# Nanobody substitutions against a UspA domain-containing protein

The target is a UspA domain-containing protein from unclassified Imperialibacter.

Target sequence: MKTILVPADFTSNTIKVAQEAVQAFECDIRLLFVHAFNMPDSEQDLLFGSYRNENRKYVSPEFLKELEDLKDVFSYKVKNVIVDFFYGTTPMLFSSYLDYYDVSLIVYSSEQSFGDLSANSVDMRTLIRQSECKSVDIDSSAIFQSLSTPFARI

Starting nanobody (both chains are numbered sequentially): QVQLQESGGGLVQAGGSLRLSCAASGTIFRIDAMGWYRQAPGKERELVASIPPGGGTSYADSVKGRFTISRDNAKNTVYLQMNSLKPEDTAVYYCAVSVRLGALDPSYKDYWGQGTQVTVSS

Backbone model:
């Protein structure tokens, strides 16, 4: 089973990126959707208490419905789906995070924008470019560009 | 329900070392953040060290360079290596973990150990 990280802005664009990633692989897949946040000035309570739970609001019911639909359509291949937050700004922290989840590949879109979700949002594309993990931009890879057809007839 | 089992506390002379450990067990979807707090008599509980699942560590200024936090994710266990101990490190040390509530919900619930006494004699 391969773990694919999809940077998440929690819109339908995230689902489109995930769908293209799933269609490119023949193996069993775990999808890990991640948004990166900066750490607040109060470092001592960042990882405990209610701070992180406030960010749950960015994972809308509409996004979760689309995500559940994606999992159902590809249930023969998509065995697990996780929505998570990464709290950090550095390549070293991000590399440790990728190792924790045993991430095989990052699949993203150069058209995604993460800066408008929250004042504390971190641009995942910068972290990805600085990481040693394999990554694919669906907008610049020929193998993914043919898979961008809408999923409407299913 | 999650239970935390702390060990490794005790009495030590100044300049000595102790290693605390804390293992989480029970109904766990996933352990996220792990850490150690301490509370000295007459003082408020303070964060000593924390370690997220990605391994980026944070330390209180008073312990930087002397204490090292680490975690073993396969065993759901967090460790605190305490070197060059000082009398002002005397406190009850509490393990803390944040437990992931579900795969699609990035919400967490915090669990606390019962505490282990560390006493540093001069």
């Amino acid at each position: 089973m391969k773990t694919i990280l999809v940077p998440a802005d929690f819109t339908s664009n995230t689902i489109k990126v995930a769908q293209e990633a799933v269609q490119a692989f023949e193996c069993d897949i775990r999808l890990l959707f991640v948004h990166a946040f900066n750490m607040p000035d109060s470092e001592q309570d960042l990882l405990f208490g209610s701070y992180r739970n406030e960010n749950r609001k960015y994972v809308s019911p509409e996004f979760l419905k689309e995500l559940e639909d994606l999992k159902d359509v590809f249930s023969y291949k998509v065995k697990n789906v996780i929505v998570d937050f990464f709290y950090g700004t550095t390549p070293m922290l991000f590399s440790s995070y990728l190792d924790y989840y045993d991430v095989s590949l990052i699949v993203y879109s150069s058209e995604q924008s993460f800066g408008d979700l929250s004042a504390n949002s971190v641009d995942m594309r910068t972290l990805i470019r600085q990481s040693e993990c394999k990554s694919v931009d669906i907008d610049s890879s020929a193998i993914f560009q043919s898979l961008s057809t809408p999923f409407a007839r299913i | 329900q999650v239970q935390l089992q702390e060990s490794g506390g005790g009495l030590v002379q100044a300049g000595g070392s102790l290693r605390l450990s804390c293992a989480a067990s029970g109904t766990i979807f996933r352990i996220d953040a792990m850490g150690w707090y301490r509370q000295a008599p007459g003082k408020e509980r303070e964060l000593v060290a924390s370690i997220p699942p990605g391994g980026g560590t944070s330390y209180a200024d008073s312990v930087k360079g002397r204490f090292t936090i680490s975690r073993d994710n396969a065993k759901n266990t967090v460790y605190l290596q305490m070197n060059s101990l000082k009398p002002e490190d005397t406190a009850v040390y509490y393990c803390a973990v944040s437990v992931r509530l579900g795969a699609l919900d990035p919400s967490y619930k915090d669990y606390w150990g019962q505490g282990t006494q560390v006493t540093v004699s001069s």

All structures and binding changes described here are computed predictions, not measurements.

## p.Arg100Asn/p.Asp105Glu/p.Pro106Phe

In the binder's CDR3, Arg100 hydrogen-bonds to the backbone of target Val83 and forms a salt bridge with target Asp84. Binder Asp105 pairs with target Arg56, and Pro106 rests against target Arg56, Val59, Val83 and Phe85.

The variant underperforms the starting design in silico. Phe106 additionally reaches target Leu64, but both salt bridges disappear, probably outweighing that gain.

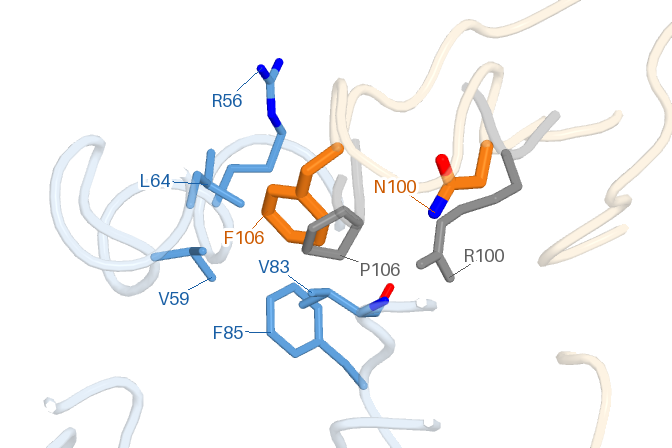
p.Pro106Phe/p.Arg100Asn near target Arg56, Val59, Leu64, Val83 and Phe85, with the old binder overlaid on the new pose (old side chains gray, new orange, target blue). Throughout, dashed lines are the polar contacts of just the one model drawn; some don't hold up in repeat predictions, and the text doesn't count them.

## p.Arg30Val/p.Ile31Val/p.Arg100Tyr

In CDR1, binder Arg30 lies against target Tyr101, close to the like-charged target Arg30, while Ile31 grazes target Tyr100. Arg100 engages target Val83 and Asp84.

In silico, this combination underperforms badly. The complex cannot be modelled reliably, so blaming the lost arginine at 100 is only a guess.

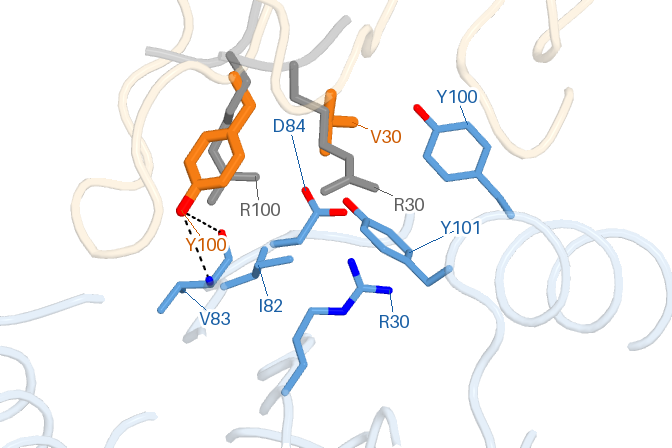
p.Arg100Tyr/p.Arg30Val with target Arg30, Val83, Asp84, Tyr100 and Tyr101.

## p.Pro52Phe/p.Gly54Asp/p.Pro106Gly

In CDR2, binder Pro52 touches target Leu47, and Gly54 shares a backbone hydrogen bond with target Tyr97. Pro106 covers the patch around target Val59 and Phe85.

This variant also underperforms severely in silico, leaving its placement uncertain. Removing two prolines may loosen both loops, and the starting design remains the running best.

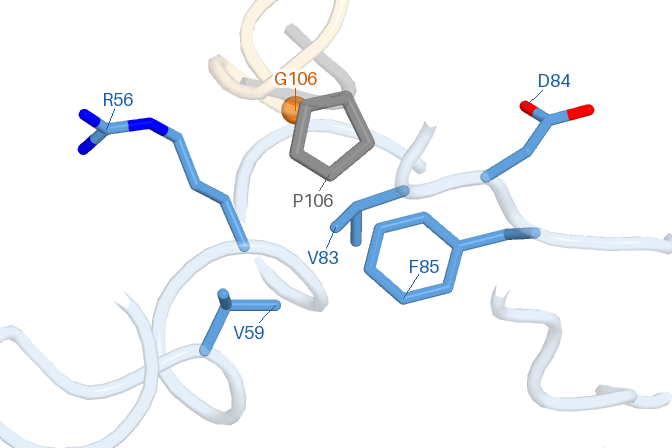
p.Pro106Gly beside target Arg56, Val59, Val83 and Phe85.

## p.Arg30Met/p.Gly56Leu/p.Asp110Asn

Binder Arg30 still faces the positive target Arg30, and CDR2's Gly56 hardly reaches target Leu93. In CDR3, Asp110 contacts target Phe48 and hydrogen-bonds to the backbone of target Gly49.

The variant outperforms the start in silico and becomes the running best. Met30 removes the charge repulsion, Leu56 settles against target Leu93, and Asn110 bonds to the backbone of target Phe48. Each could help, but none is tested alone.

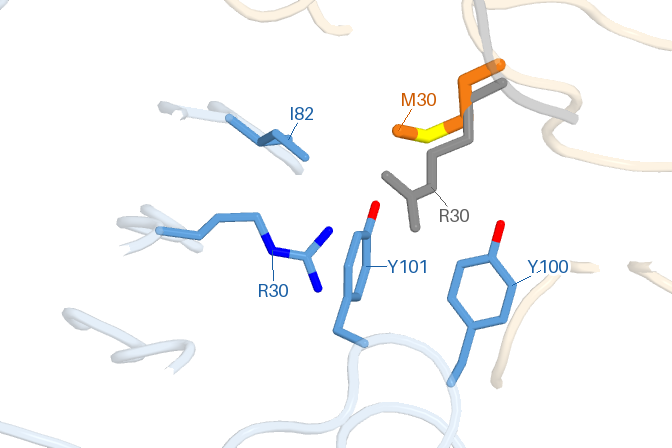
p.Arg30Met near target Arg30, Ile82, Tyr100 and Tyr101.

## p.Arg100Gln/p.Ala103Ser

Both binder residues hydrogen-bond to the backbone of target Val83, on a strand, and Arg100 also pairs with target Asp84.

The pair underperforms the running best in silico. Both bonds to Val83 survive, and Ser103 adds one to the backbone of target Val81. Neutral glutamine cannot form the salt bridge, which is the likely cost.

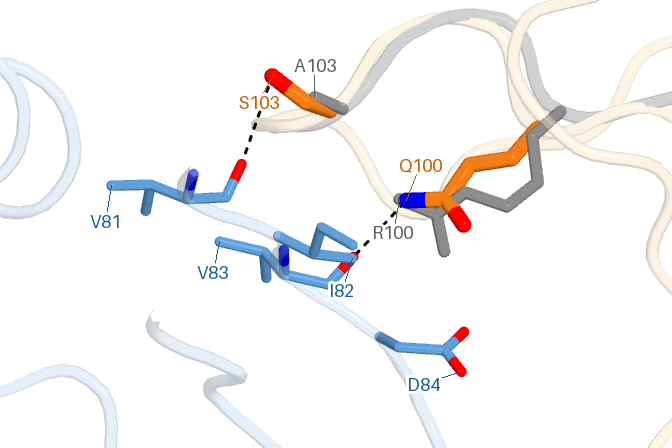
p.Arg100Gln/p.Ala103Ser along target Val81, Ile82, Val83 and Asp84.

## p.Gly54Gln/p.Ser58Asn

These CDR2 positions make only glancing contact, Gly54 with target Ser96 and Tyr97, and Ser58 with target Glu43.

In silico, the variant underperforms. Gln54 leans on target Ser96 and Tyr100, while Asn58 just brushes target Gln44. Binder Pro52 loses target Leu47, and binder Ala33 and Ser98 lose target Phe48, suggesting an unfavorable shift along that loop.

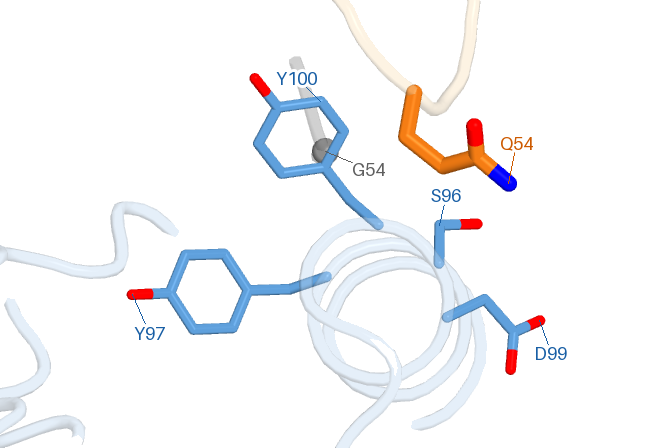
p.Gly54Gln beside target Ser96, Tyr97 and Tyr100.

## p.Ser58Asn/p.Tyr108Trp/p.Asn110Thr

Binder Ser58 skims target Glu43. In CDR3, Tyr108 lies against target Arg52 and bonds through its backbone to target Asn53, while Asn110 touches target Phe48 and bonds to its backbone.

This set underperforms by a wide margin in silico. Trp108 retains the tyrosine's contacts, Asn58 has no lasting partner, and Thr110 loses the hydrogen bond. That loss may contribute, but hardly explains so large a drop.

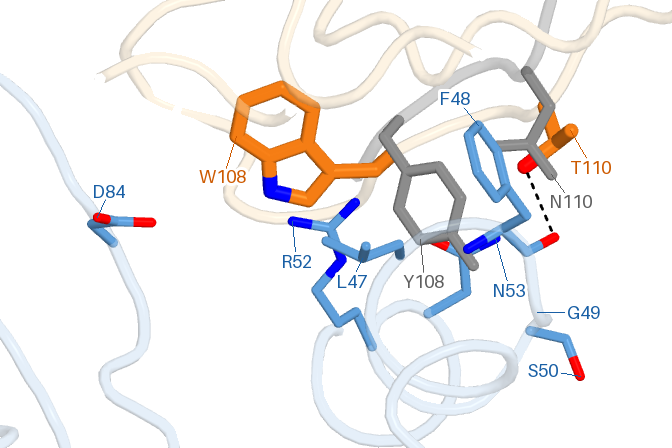
p.Tyr108Trp/p.Asn110Thr near target Phe48, Arg52 and Asn53.

## p.Met30Ile/p.Ala96Val/p.Arg100Ile

Binder Met30 lightly touches target Ile82, Tyr100 and Tyr101. In CDR3, Ala96 sits against target Phe48, and Arg100 holds target Val83 and Asp84.

The running best outperforms this variant in silico. Val96 keeps its contact, but Ile30 drifts toward target Val81 and Val83, Ile100 moves to target Leu64, and binder Leu56 leaves target Leu93. Without the arginine's polar anchor, the binder appears to slip.

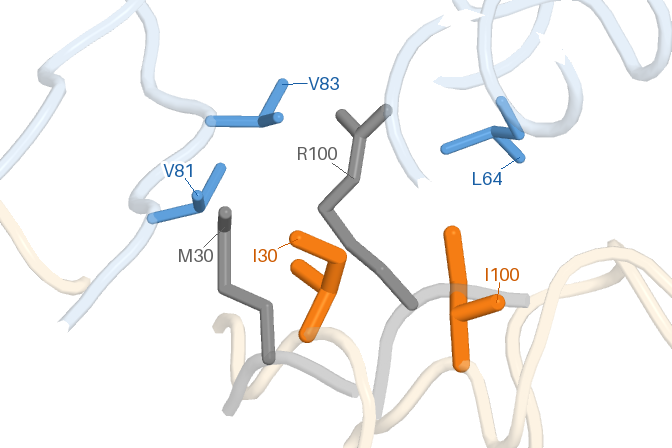
p.Arg100Ile/p.Met30Ile near target Leu64, Val81 and Val83, with the old binder overlaid on the new pose.

## p.Pro52Met/p.Gly54Gln/p.Ser58Asn

Binder Pro52 rests on target Leu47, Gly54 grazes target Ser96 and Tyr97, and Ser58 skims target Glu43.

This variant outperforms the running best in silico and replaces it. Met52 keeps the Leu47 contact, Gln54 meets target Ser96 and Tyr100, and Asn58 has no consistent partner. Because p.Gly54Gln/p.Ser58Asn alone underperformed on the same background, Met52 makes the difference in this combination. Its flexible hydrophobic side chain may let CDR2 accommodate Gln54 without losing the target's loop.

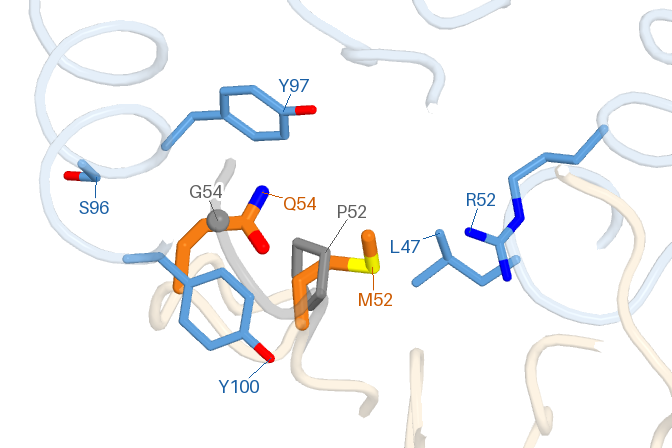
p.Gly54Gln/p.Pro52Met with target Leu47, Arg52, Ser96, Tyr97 and Tyr100.

## p.Arg100Gln/p.Gly102Ser/p.Ala103Ser

Binder Arg100 and Ala103 bond to target Val83, with the arginine also bridging to target Asp84. Between them, Gly102 makes no regular contact.

The result underperforms heavily in silico. Ser103 gains target Val81 and Ile82, Ser102 finds no partner, and Gln100 again forfeits the salt bridge. The steeper drop than with p.Arg100Gln/p.Ala103Ser could reflect lost glycine flexibility, although the background also differs.

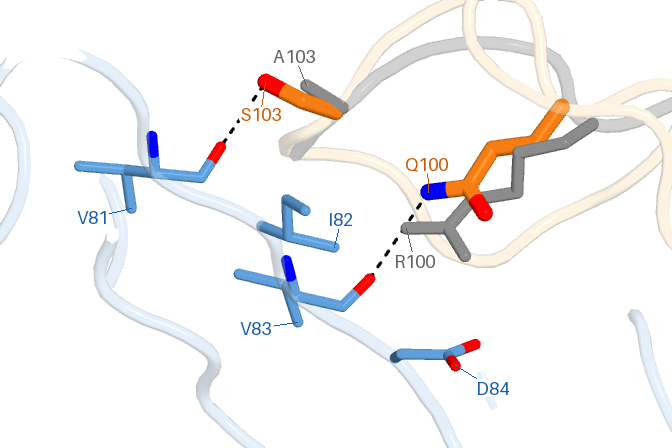
p.Ala103Ser/p.Arg100Gln along target Val81, Ile82, Val83 and Asp84.

## p.Ala96Ser/p.Asn110Asp

Binder Ala96 and Asn110 both contact target Phe48, and the asparagine also bonds to its backbone.

Together, the substitutions underperform in silico. Ser96 scarcely reaches Phe48, and Asp110 stays against it without the hydrogen bond. The aromatic ring probably prefers alanine's nonpolar methyl, and aspartate lacks asparagine's hydrogen-bond donor.

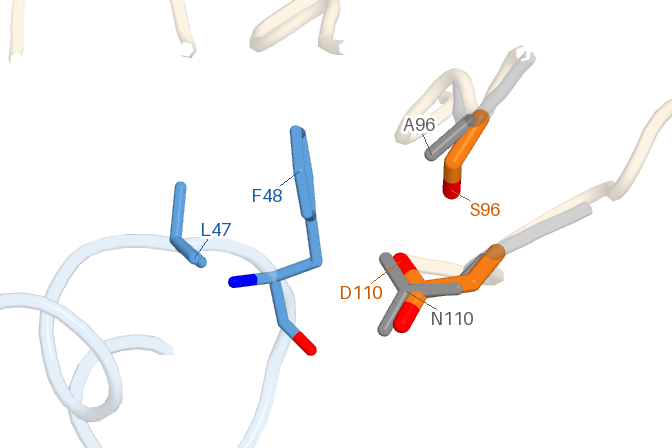
p.Asn110Asp/p.Ala96Ser beside target Leu47 and Phe48.

## p.Pro53Ile/p.Ala103Ser

In CDR2, binder Pro53 lies against target Tyr100. Ala103 makes its backbone bond to target Val83.

The pair outperforms the running best in silico and is carried forward. Ile53 stays on Tyr100, while Ser103 keeps the backbone bond, adds one to target Val81 and contacts target Ile82. Binder Met52 moves from target Leu47 to target Arg52. Neither substitution is isolated, but Ser103's earlier setbacks both involved Gln100, so its extra bond may pay off when Arg100 remains.

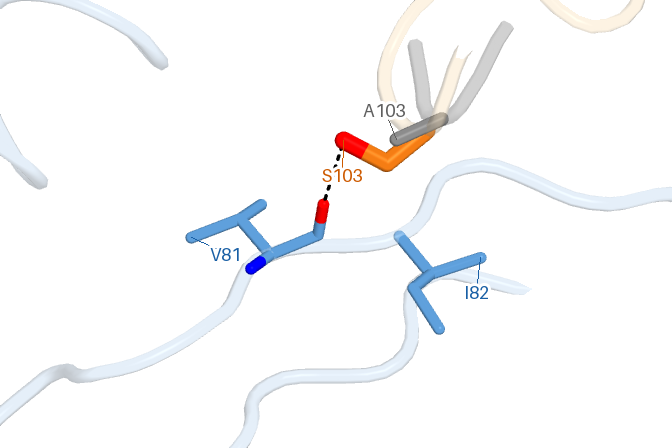
p.Ala103Ser beside target Val81 and Ile82.

## p.Met30Phe/p.Ala33Glu/p.Ile53Gly

In CDR1, binder Met30 now lies against target Tyr100 and Tyr101, and Ala33 against target Leu47. Ile53 also touches target Tyr100.

In silico, the variant underperforms sharply. Glu33 gains a salt bridge with target Arg52 and a bond to the backbone of target Phe48. However, Phe30 loses Tyr101, Gly53 nearly leaves Tyr100, and binder Tyr37 releases target Asp45. Reduced tyrosine coverage, or burying a charge beside target Leu47, could be responsible.

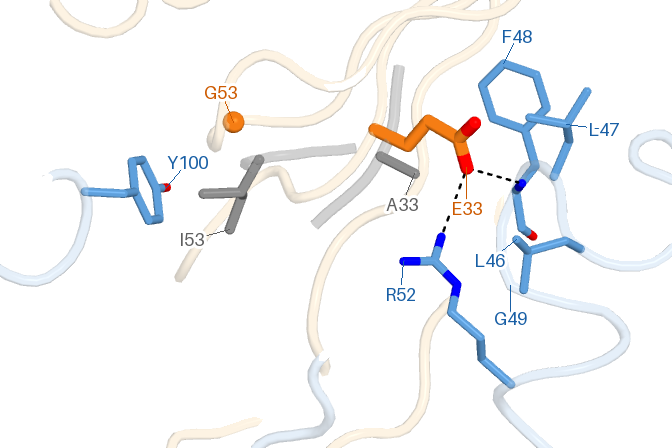
p.Ala33Glu/p.Ile53Gly with target Leu47, Phe48, Arg52 and Tyr100.

## p.Gly55Trp/p.Leu104Ile/p.Ser107Leu

In CDR2, binder Gly55 brushes target Leu93. In CDR3, Leu104 contacts target Glu68 and Val81, and Ser107 hydrogen-bonds to target Arg56.

A large underperformance follows in silico. Trp55 only skims target Leu93 and Tyr97, Ile104 adds target Leu67, and Leu107 touches Arg56 without bonding to it. The lost bond or the bulk at 55 may be at fault.

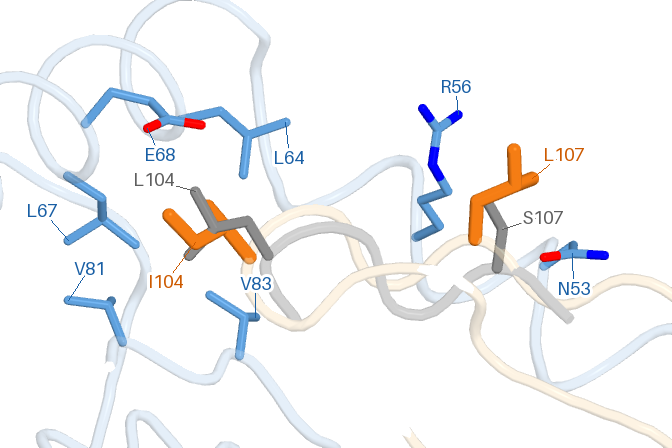
p.Leu104Ile/p.Ser107Leu near target Arg56, Leu67, Glu68 and Val81.

## p.Asn58Asp/p.Ser98Asp

Binder Asn58 now bonds to the backbone of target Gln44 and touches target Leu46. In CDR3, Ser98 hydrogen-bonds to target Arg52.

The running best far outperforms this variant in silico. Asp98 forms a salt bridge with Arg52 and touches target Leu47, but Asp58 loses its hydrogen bond, as does binder Ser107 with target Arg56. Negative charge near target Asp45, or against the leucines, plausibly costs more than the bridge returns.

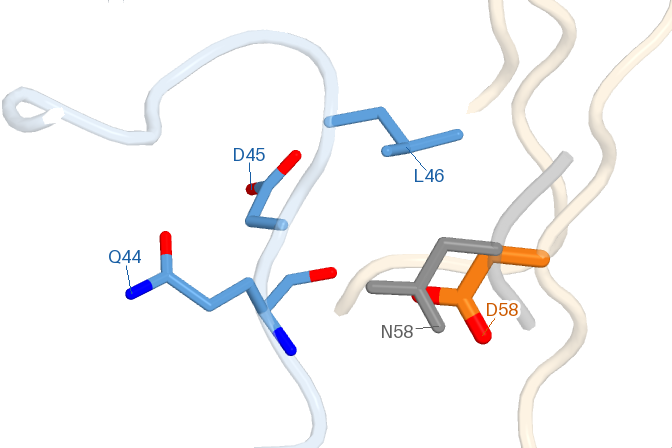
p.Asn58Asp beside target Gln44, Asp45 and Leu46.

## What this target wants from a binder

The overall best combines p.Arg30Met/p.Gly56Leu/p.Asp110Asn, p.Pro52Met/p.Gly54Gln/p.Ser58Asn and p.Pro53Ile/p.Ala103Ser. It greatly outperforms the start in silico, with a confidently predicted interface.

Final sequence: QVQLQESGGGLVQAGGSLRLSCAASGTIFMIDAMGWYRQAPGKERELVASIMIQGLTNYADSVKGRFTISRDNAKNTVYLQMNSLKPEDTAVYYCAVSVRLGSLDPSYKNYWGQGTQVTVSS

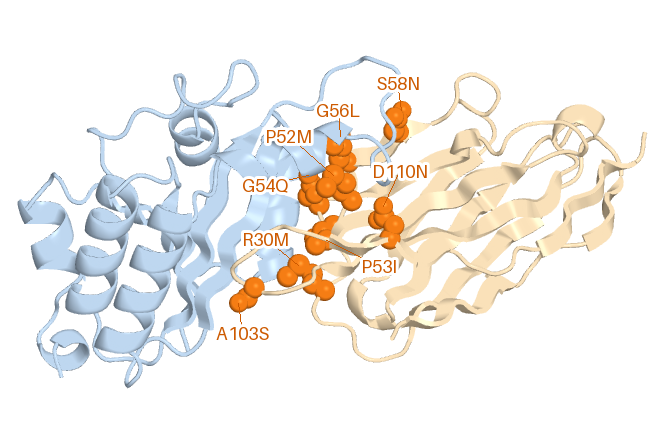
The final complex, with the target pale blue, the binder pale orange and side chains differing from the start as orange spheres.

The predictions favor a CDR3 anchored to the target's Val81–Asp84 strand by Arg100 and Ser103, since every variant replacing Arg100 underperforms. Around target Arg56, they favor retaining binder Asp105, Pro106 and Ser107. Target Phe48 appears to suit a small nonpolar residue at binder position 96 and a neutral amide at 110.

In CDR1 and CDR2, the models favor flexible or aliphatic side chains: Met30 and Ile53 on target Tyr100, Met52 and Leu56 on target Tyr87, and Gln54, alongside Met52, bonding to that tyrosine's backbone. Binder Asn58 supplies a bond to the backbone of target Gln44.

The predictions disfavor new acids near the target's Gln44–Phe48 loop, even when they pair with target Arg52, which binder Asp32 already engages. Variants adding large aromatics also consistently underperform. Because substitutions come in groups, most of these single-position preferences remain inferences.